Designing a minibinder against the toxin RelE

A tryptophan on one of its strands marks the binding site studied here on RelE, a bacterial addiction module toxin. Around it lie greasy strand residues and loops carrying charged groups. Every structure and outcome below is a computer prediction, and none has been measured.

Target sequence: MAKQIKWSLKAKNERSEILKYWYERNGNKNYSRKLSQELRETVRYISEHNYLGISTDEENVRVAVCGYYMLFYEIKEEVVEILAIWDNRRNPQDLRKK

Starting binder, 76 residues: SRPLLSEEQLRRVLSNVAANYGADNVPREFMSFFRGYVANMESRAEFERFKELAREAFAGRPELLEKLLRAAEAAQ

Backbone model:
Amino acid sequence: MAKQIKWSLKAKNERSEILKYWYERNGNKNYSRKLSQELRETVRYISEHNYLGISTDEENVRVAVCGYYMLFYEIKEEVVEILAIWDNRRNPQDLRKK
Amino acid sequence: SRPLLSEEQLRRVLSNVAANYGADNVPREFMSFFRGYVANMESRAEFERFKELAREAFAGRPELLEKLLRAAEAAQ
């Protein structure tokens, strides 16, 4: 059976910033909505298949890939917690431009 | 059955880190992922290719490159 999914505060904030970035960059919700759906599908998949993500050096922490995003997650007894989203598509120098 | 990044995805991850971090502030989650990724490599050819990709991505970050190559050898 699928485990429950919990989002850390850090991961919630990162998700919100990513979706806002694409909404603002594109001037519409088309890509941000598609990305949100892909993230939900990825999260559902890891709730059902906890150990199919990429191993890290931490025993119960794995990484799921969703396009250019990497979701770090921890497998607990009754839940899978999304710890962080690593954004490999945006150039961080672009984020720091004013 | 081991999940793998494509070479393109891996270059992108490494290039992103190289663009933003040096040896003294590279994120711990990246190092955790990196060590785990190397430890689960199945062949010497895969390991040598990975080191080549790291040398390419971190050419402008020699201290971070050295840190990463040391970590890769330790995880082997």

Each round mutates the baseline, the best binder so far, and is compared with it. Mutations are always in the binder, whose first two helices and nearby loops face RelE.

Q: In the first round, how does Ala19→Lys/Ser32→Ala, in helices 1 and 2, fare?

A: It scores far below the starting design. Ala19 only grazes RelE's Gln93, while Ser32 hydrogen-bonds to the target's loop residue Asp57, including a backbone-to-backbone bond. The mutant has no reliable docked structure, and the added charge cannot be judged apart from the lost hydroxyl.

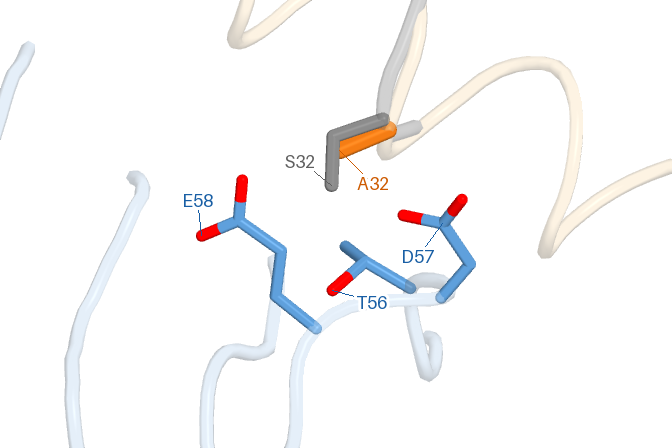
Ser32→Ala beside RelE's Thr56, Asp57 and Glu58, with the old side chain gray, the new one orange and target residues blue. These views use one predicted model apiece and draw its polar contacts as dashes; the discussion ignores those that don't recur across predictions.

Q: What does Ser32→Met do alone?

A: It is expected to hurt. Methionine keeps the backbone bond to RelE's Asp57 but trades serine's other hydrogen bond for packing against target residues Asp57, Glu58 and Val61. A long, greasy chain may suit this acidic loop poorly.

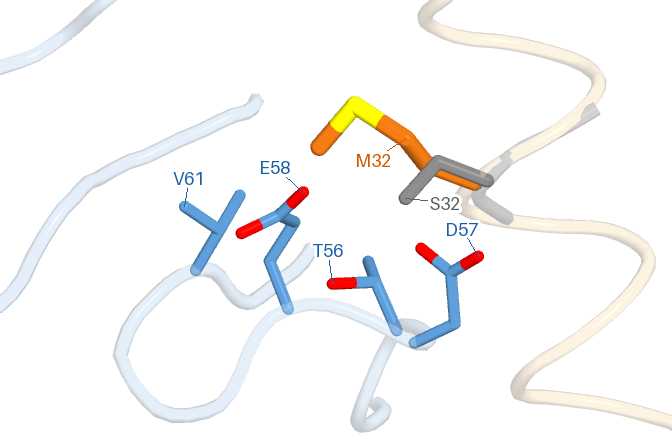
Ser32→Met with RelE's Thr56, Asp57, Glu58 and Val61.

Q: How does Asn16→Lys/Glu29→Leu, again spanning both helices, compare?

A: The pair scores above the baseline and replaces it. Asn16 rested on RelE's Pro92, whereas Lys16 lies against its Trp86 and Asp87 and hydrogen-bonds to the Asp87 backbone. Leu29 gives up glutamate's salt bridge to target Lys10, keeps touching Phe72 and adds Leu83. Both changes plausibly cover hydrophobic surface better, but this round cannot divide the credit.

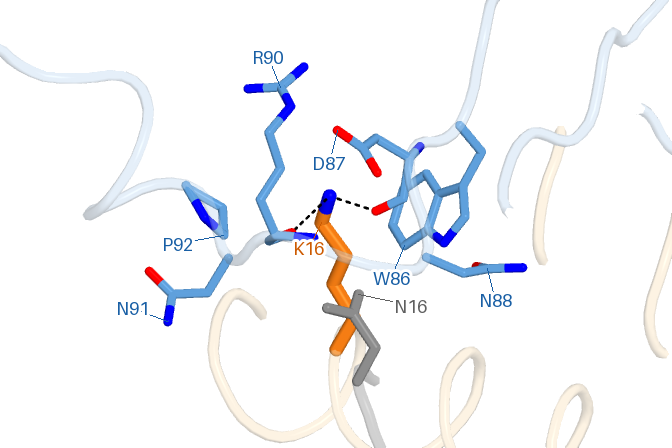
Asn16→Lys near RelE's Trp86, Asp87, Asn88 and Pro92.

Q: What about Lys16→Glu/Phe33→Leu?

A: It is expected to hurt greatly, and no dependable complex emerges. Position 16 reverses its charge beside RelE's Asp87, while helix 2 loses a ring that sat on target residues Ile54, Val63, Met70 and Phe72. Either could be responsible.

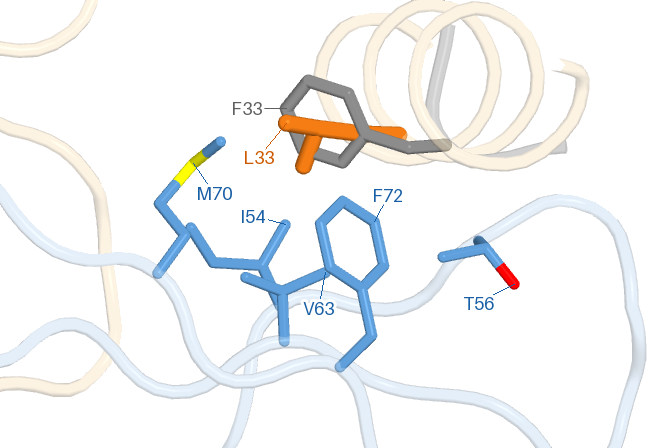
Phe33→Leu among RelE's Ile54, Val63, Met70 and Phe72.

Q: Where does Leu5→Tyr/Val13→Glu land?

A: Far below the baseline, without a trustworthy binding arrangement. Leu5, in the opening loop, leans on RelE's Ile54, and Val13, in helix 1, brushes its Met70, Trp86 and Asn88. The larger ring might fit badly, or the acid might be too costly near that greasy surface.

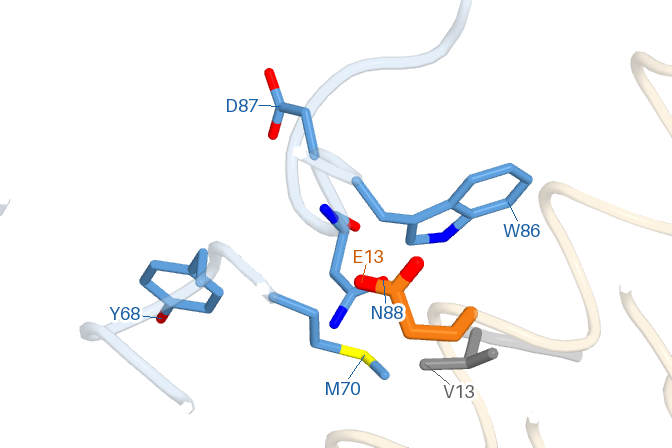
Val13→Glu, laid onto the earlier design's pose, near RelE's Met70, Trp86 and Asn88.

Q: What happens with Phe33→Met?

A: It is expected to hurt badly. Methionine still reaches RelE's Val63, Met70 and Phe72 but loses Ile54. Being hydrophobic seems insufficient here, probably because a broad, rigid ring spans the patch better than a flexible chain.

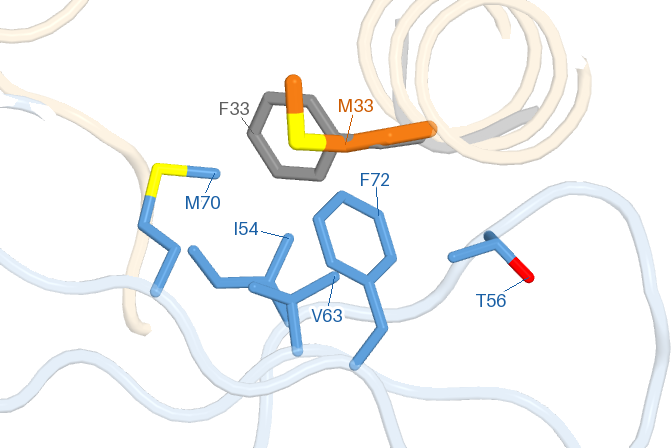
Phe33→Met with RelE's Ile54, Val63, Met70 and Phe72.

Q: And Leu29→Tyr, one helical turn away?

A: This scores well below the baseline. Tyrosine stays on RelE's Phe72 but touches Ala84 instead of Leu83, and the binder's Lys16 loses its bond to the target's Asp87 backbone. The bulkier ring may nudge the binder out of position.

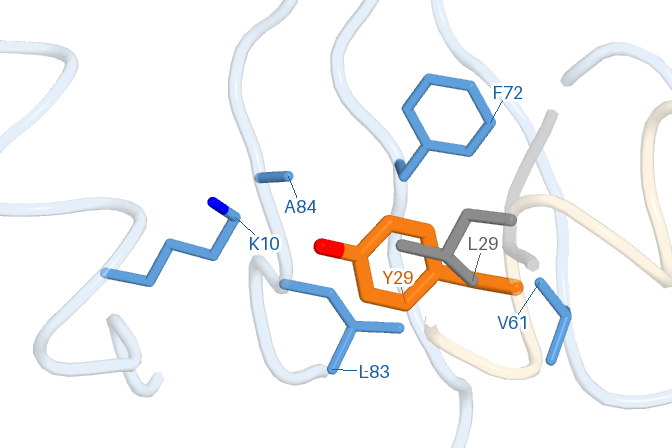
Leu29→Tyr near RelE's Phe72, Leu83 and Ala84.

Q: What is the effect of Tyr21→Arg, in the loop after helix 1?

A: It is expected to hurt. Tyrosine lay against RelE's Trp86, while arginine finds no lasting partner. Other contacts shift too, with the binder's Pro3 leaving target Ile54. An aromatic residue may cover the tryptophan or support this loop better than a charged one.

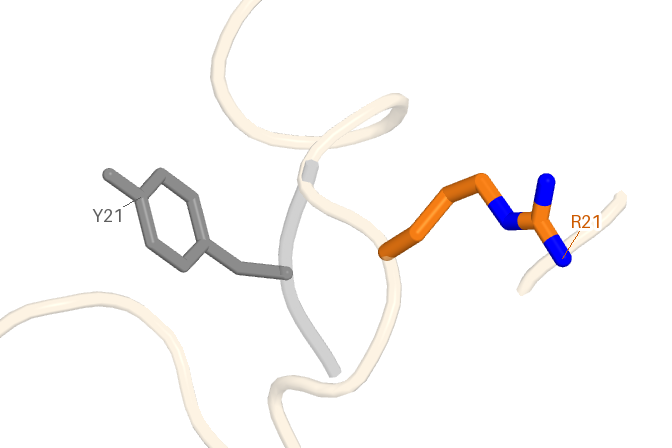
Tyr21→Arg, with the old binder laid onto the new pose and no target residue close enough to draw.

Q: How does Leu29→Glu, restoring the original residue, perform?

A: It scores far below the baseline. The salt bridge to RelE's Lys10 returns, but contact with its Leu83 goes, and the binder's Lys16 slips off target Trp86. This isolates position 29: with Lys16 present, leucine is strongly favored, probably because snug hydrophobic packing outweighs the ion pair.

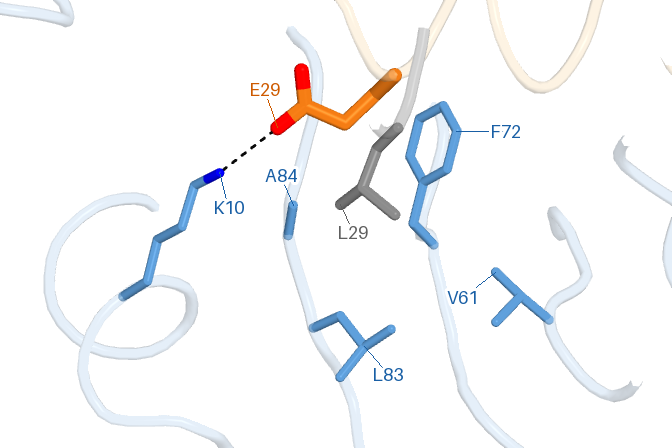
Leu29→Glu with RelE's Lys10, Phe72 and Leu83.

Q: What comes of Ser32→Ala by itself?

A: It is expected to help, and becomes the baseline. Alanine loses serine's side-chain hydrogen bonds to RelE's Asp57 and Glu58, yet keeps the backbone bond to Asp57 and still touches Glu58. Elsewhere, the binder's Arg12 bonds to the target's Arg89 backbone, while Tyr21 leaves target Trp86. A small, helix-favoring residue may let the backbones meet comfortably. This casts suspicion on Lys19 in the first round, although the background differed.

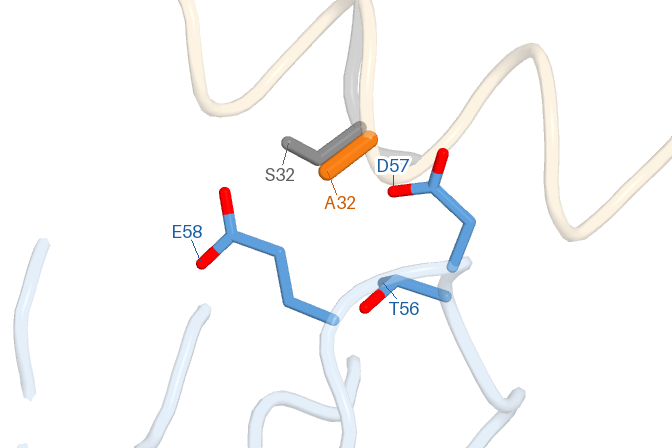
Ser32→Ala beside RelE's Thr56, Asp57 and Glu58.

Q: How does Phe33→Leu do on its own?

A: It falls far below the baseline, with no convincing docked structure. The ring had covered RelE's Ile54, Met70 and Phe72, and the smaller leucine presumably cannot fill that space. This mutation could therefore account for the Lys16→Glu/Phe33→Leu result, leaving the effect of Glu16 unknown.

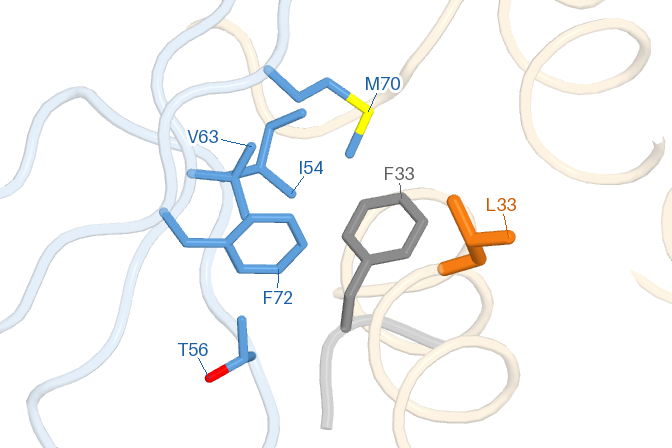
Phe33→Leu, laid onto the earlier design's pose, with RelE's Ile54, Met70 and Phe72.

Q: What does Ala32→Asn bring?

A: It is expected to hurt severely, and the binder's placement becomes uncertain. Alanine sat against RelE's Glu58 with its backbone bonded to Asp57. Asparagine is larger and less comfortable in helices, which, taken with the methionine result, suggests a tight spot.

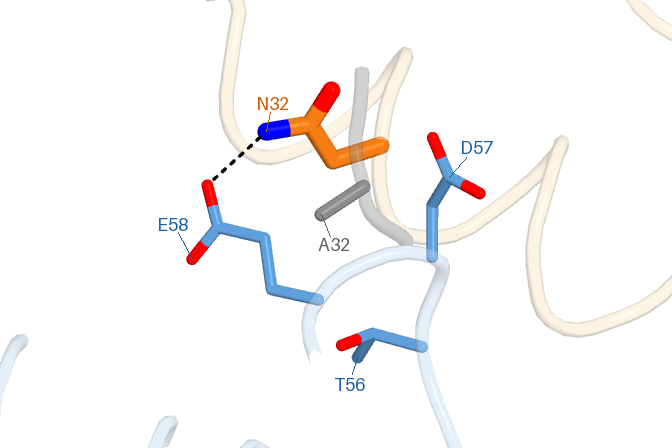
Ala32→Asn near RelE's Thr56, Asp57 and Glu58.

Q: And the combination Ala32→Ser/Phe33→Leu?

A: It scores far below the baseline, with no reliable complex. Each substitution is disfavored separately, and restoring a hydroxyl near RelE's Asp57 does not make up for removing the ring from its Ile54, Met70 and Phe72.

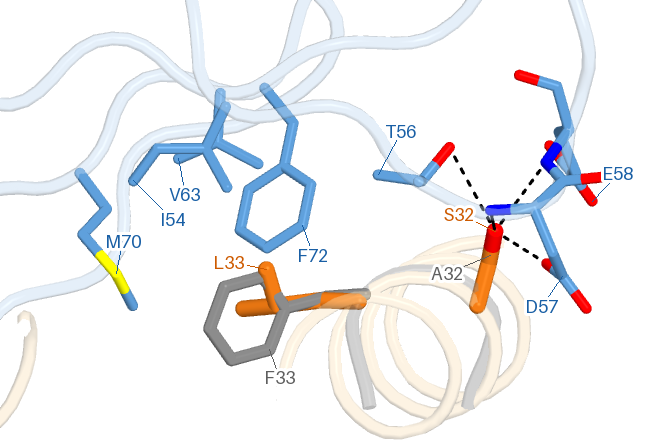
Ala32→Ser/Phe33→Leu with RelE's Ile54, Asp57, Glu58, Met70 and Phe72.

Q: What follows from Leu4→Ala, in the opening loop?

A: This mutation is expected to help and is carried forward. Both residues merely skim RelE's Ile54, though the binder's Ala19 now settles against target Pro92. The contacts do not really explain the gain.

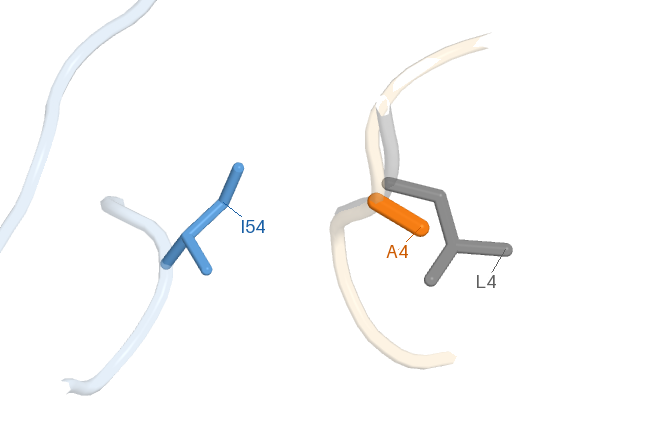
Leu4→Ala beside RelE's Ile54.

Q: How does Ala4→Phe/Val13→Ser rank?

A: It scores far below the baseline and yields no credible binding arrangement. A large ring replaces a residue that hardly meets RelE's Ile54, and serine replaces a valine now resting on its Met70 and Asn88. Losing that hydrophobic contact is a plausible cause, but neither mutation is tested alone.

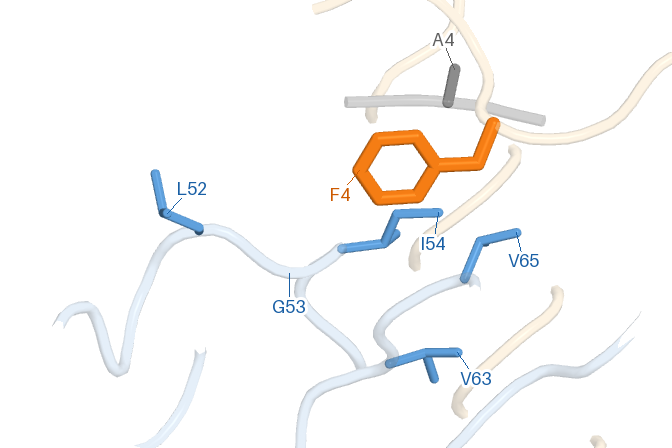
Ala4→Phe near RelE's Leu52, Ile54, Val63 and Val65.

Q: What is predicted for Lys16→Phe/Gly36→Ser, in helices 1 and 2?

A: The pair is expected to hurt considerably. Phe16 keeps lysine's contact with RelE's Trp86 and adds Leu95. Where Gly36 only skirted the target loop, serine hydrogen-bonds to its Ser55 and presses on Thr56 and Asp57. Meanwhile the binder's Phe33 shifts off target Phe72 toward Val63. Displacing that ring may outweigh the new contacts, though either mutation could be the cause.

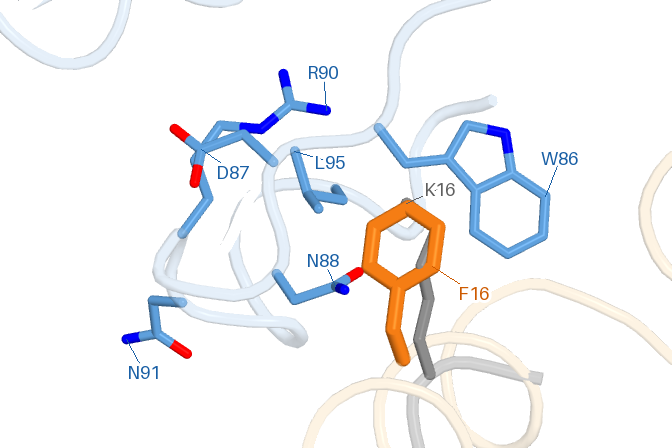
Lys16→Phe with RelE's Trp86, Asp87, Asn88 and Leu95.

The best design overall carries Leu4→Ala/Asn16→Lys/Glu29→Leu/Ser32→Ala. It scores far above the start, and its interface is predicted with confidence.

Final binder: SRPALSEEQLRRVLSKVAANYGADNVPRLFMAFFRGYVANMESRAEFERFKELAREAFAGRPELLEKLLRAAEAAQ

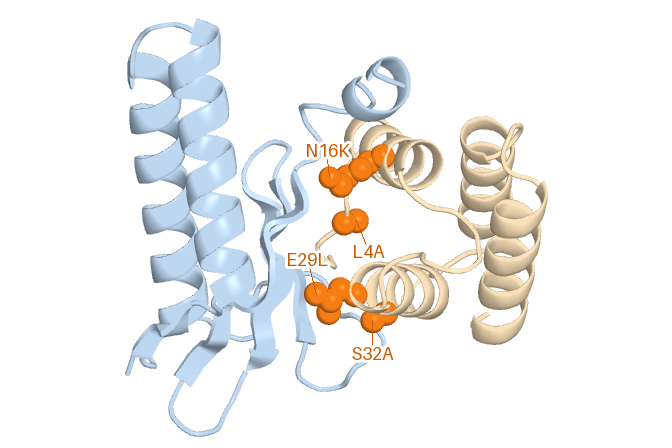
The final complex, with RelE pale blue, the binder pale orange and side chains that differ from the start as orange spheres.

The predictions favor a binder that covers RelE's hydrophobic strands with closely fitted side chains. Helix 2 needs phenylalanine at 33, over target Ile54, Met70 and Phe72, and leucine at 29, against Phe72 and Leu83. At 32, small alanine does best, with its backbone bonded to target Asp57, which also forms a salt bridge with the binder's Arg35. The binder's Lys16, Val17, Pro27 and Phe30 surround target Trp86, and Val13 rests on target Met70, though none of these is tested alone. Tyrosine is preferred to arginine at 21, and alanine to leucine at 4.

The predictions argue against leucine or methionine at 33, tyrosine or glutamate at 29, and larger residues at 32. Polar residues at 13, lysine at 19 and serine at 36 are suspect only from paired mutations. On this target, an added hydrogen bond or salt bridge is not expected to repay a loss of hydrophobic fit.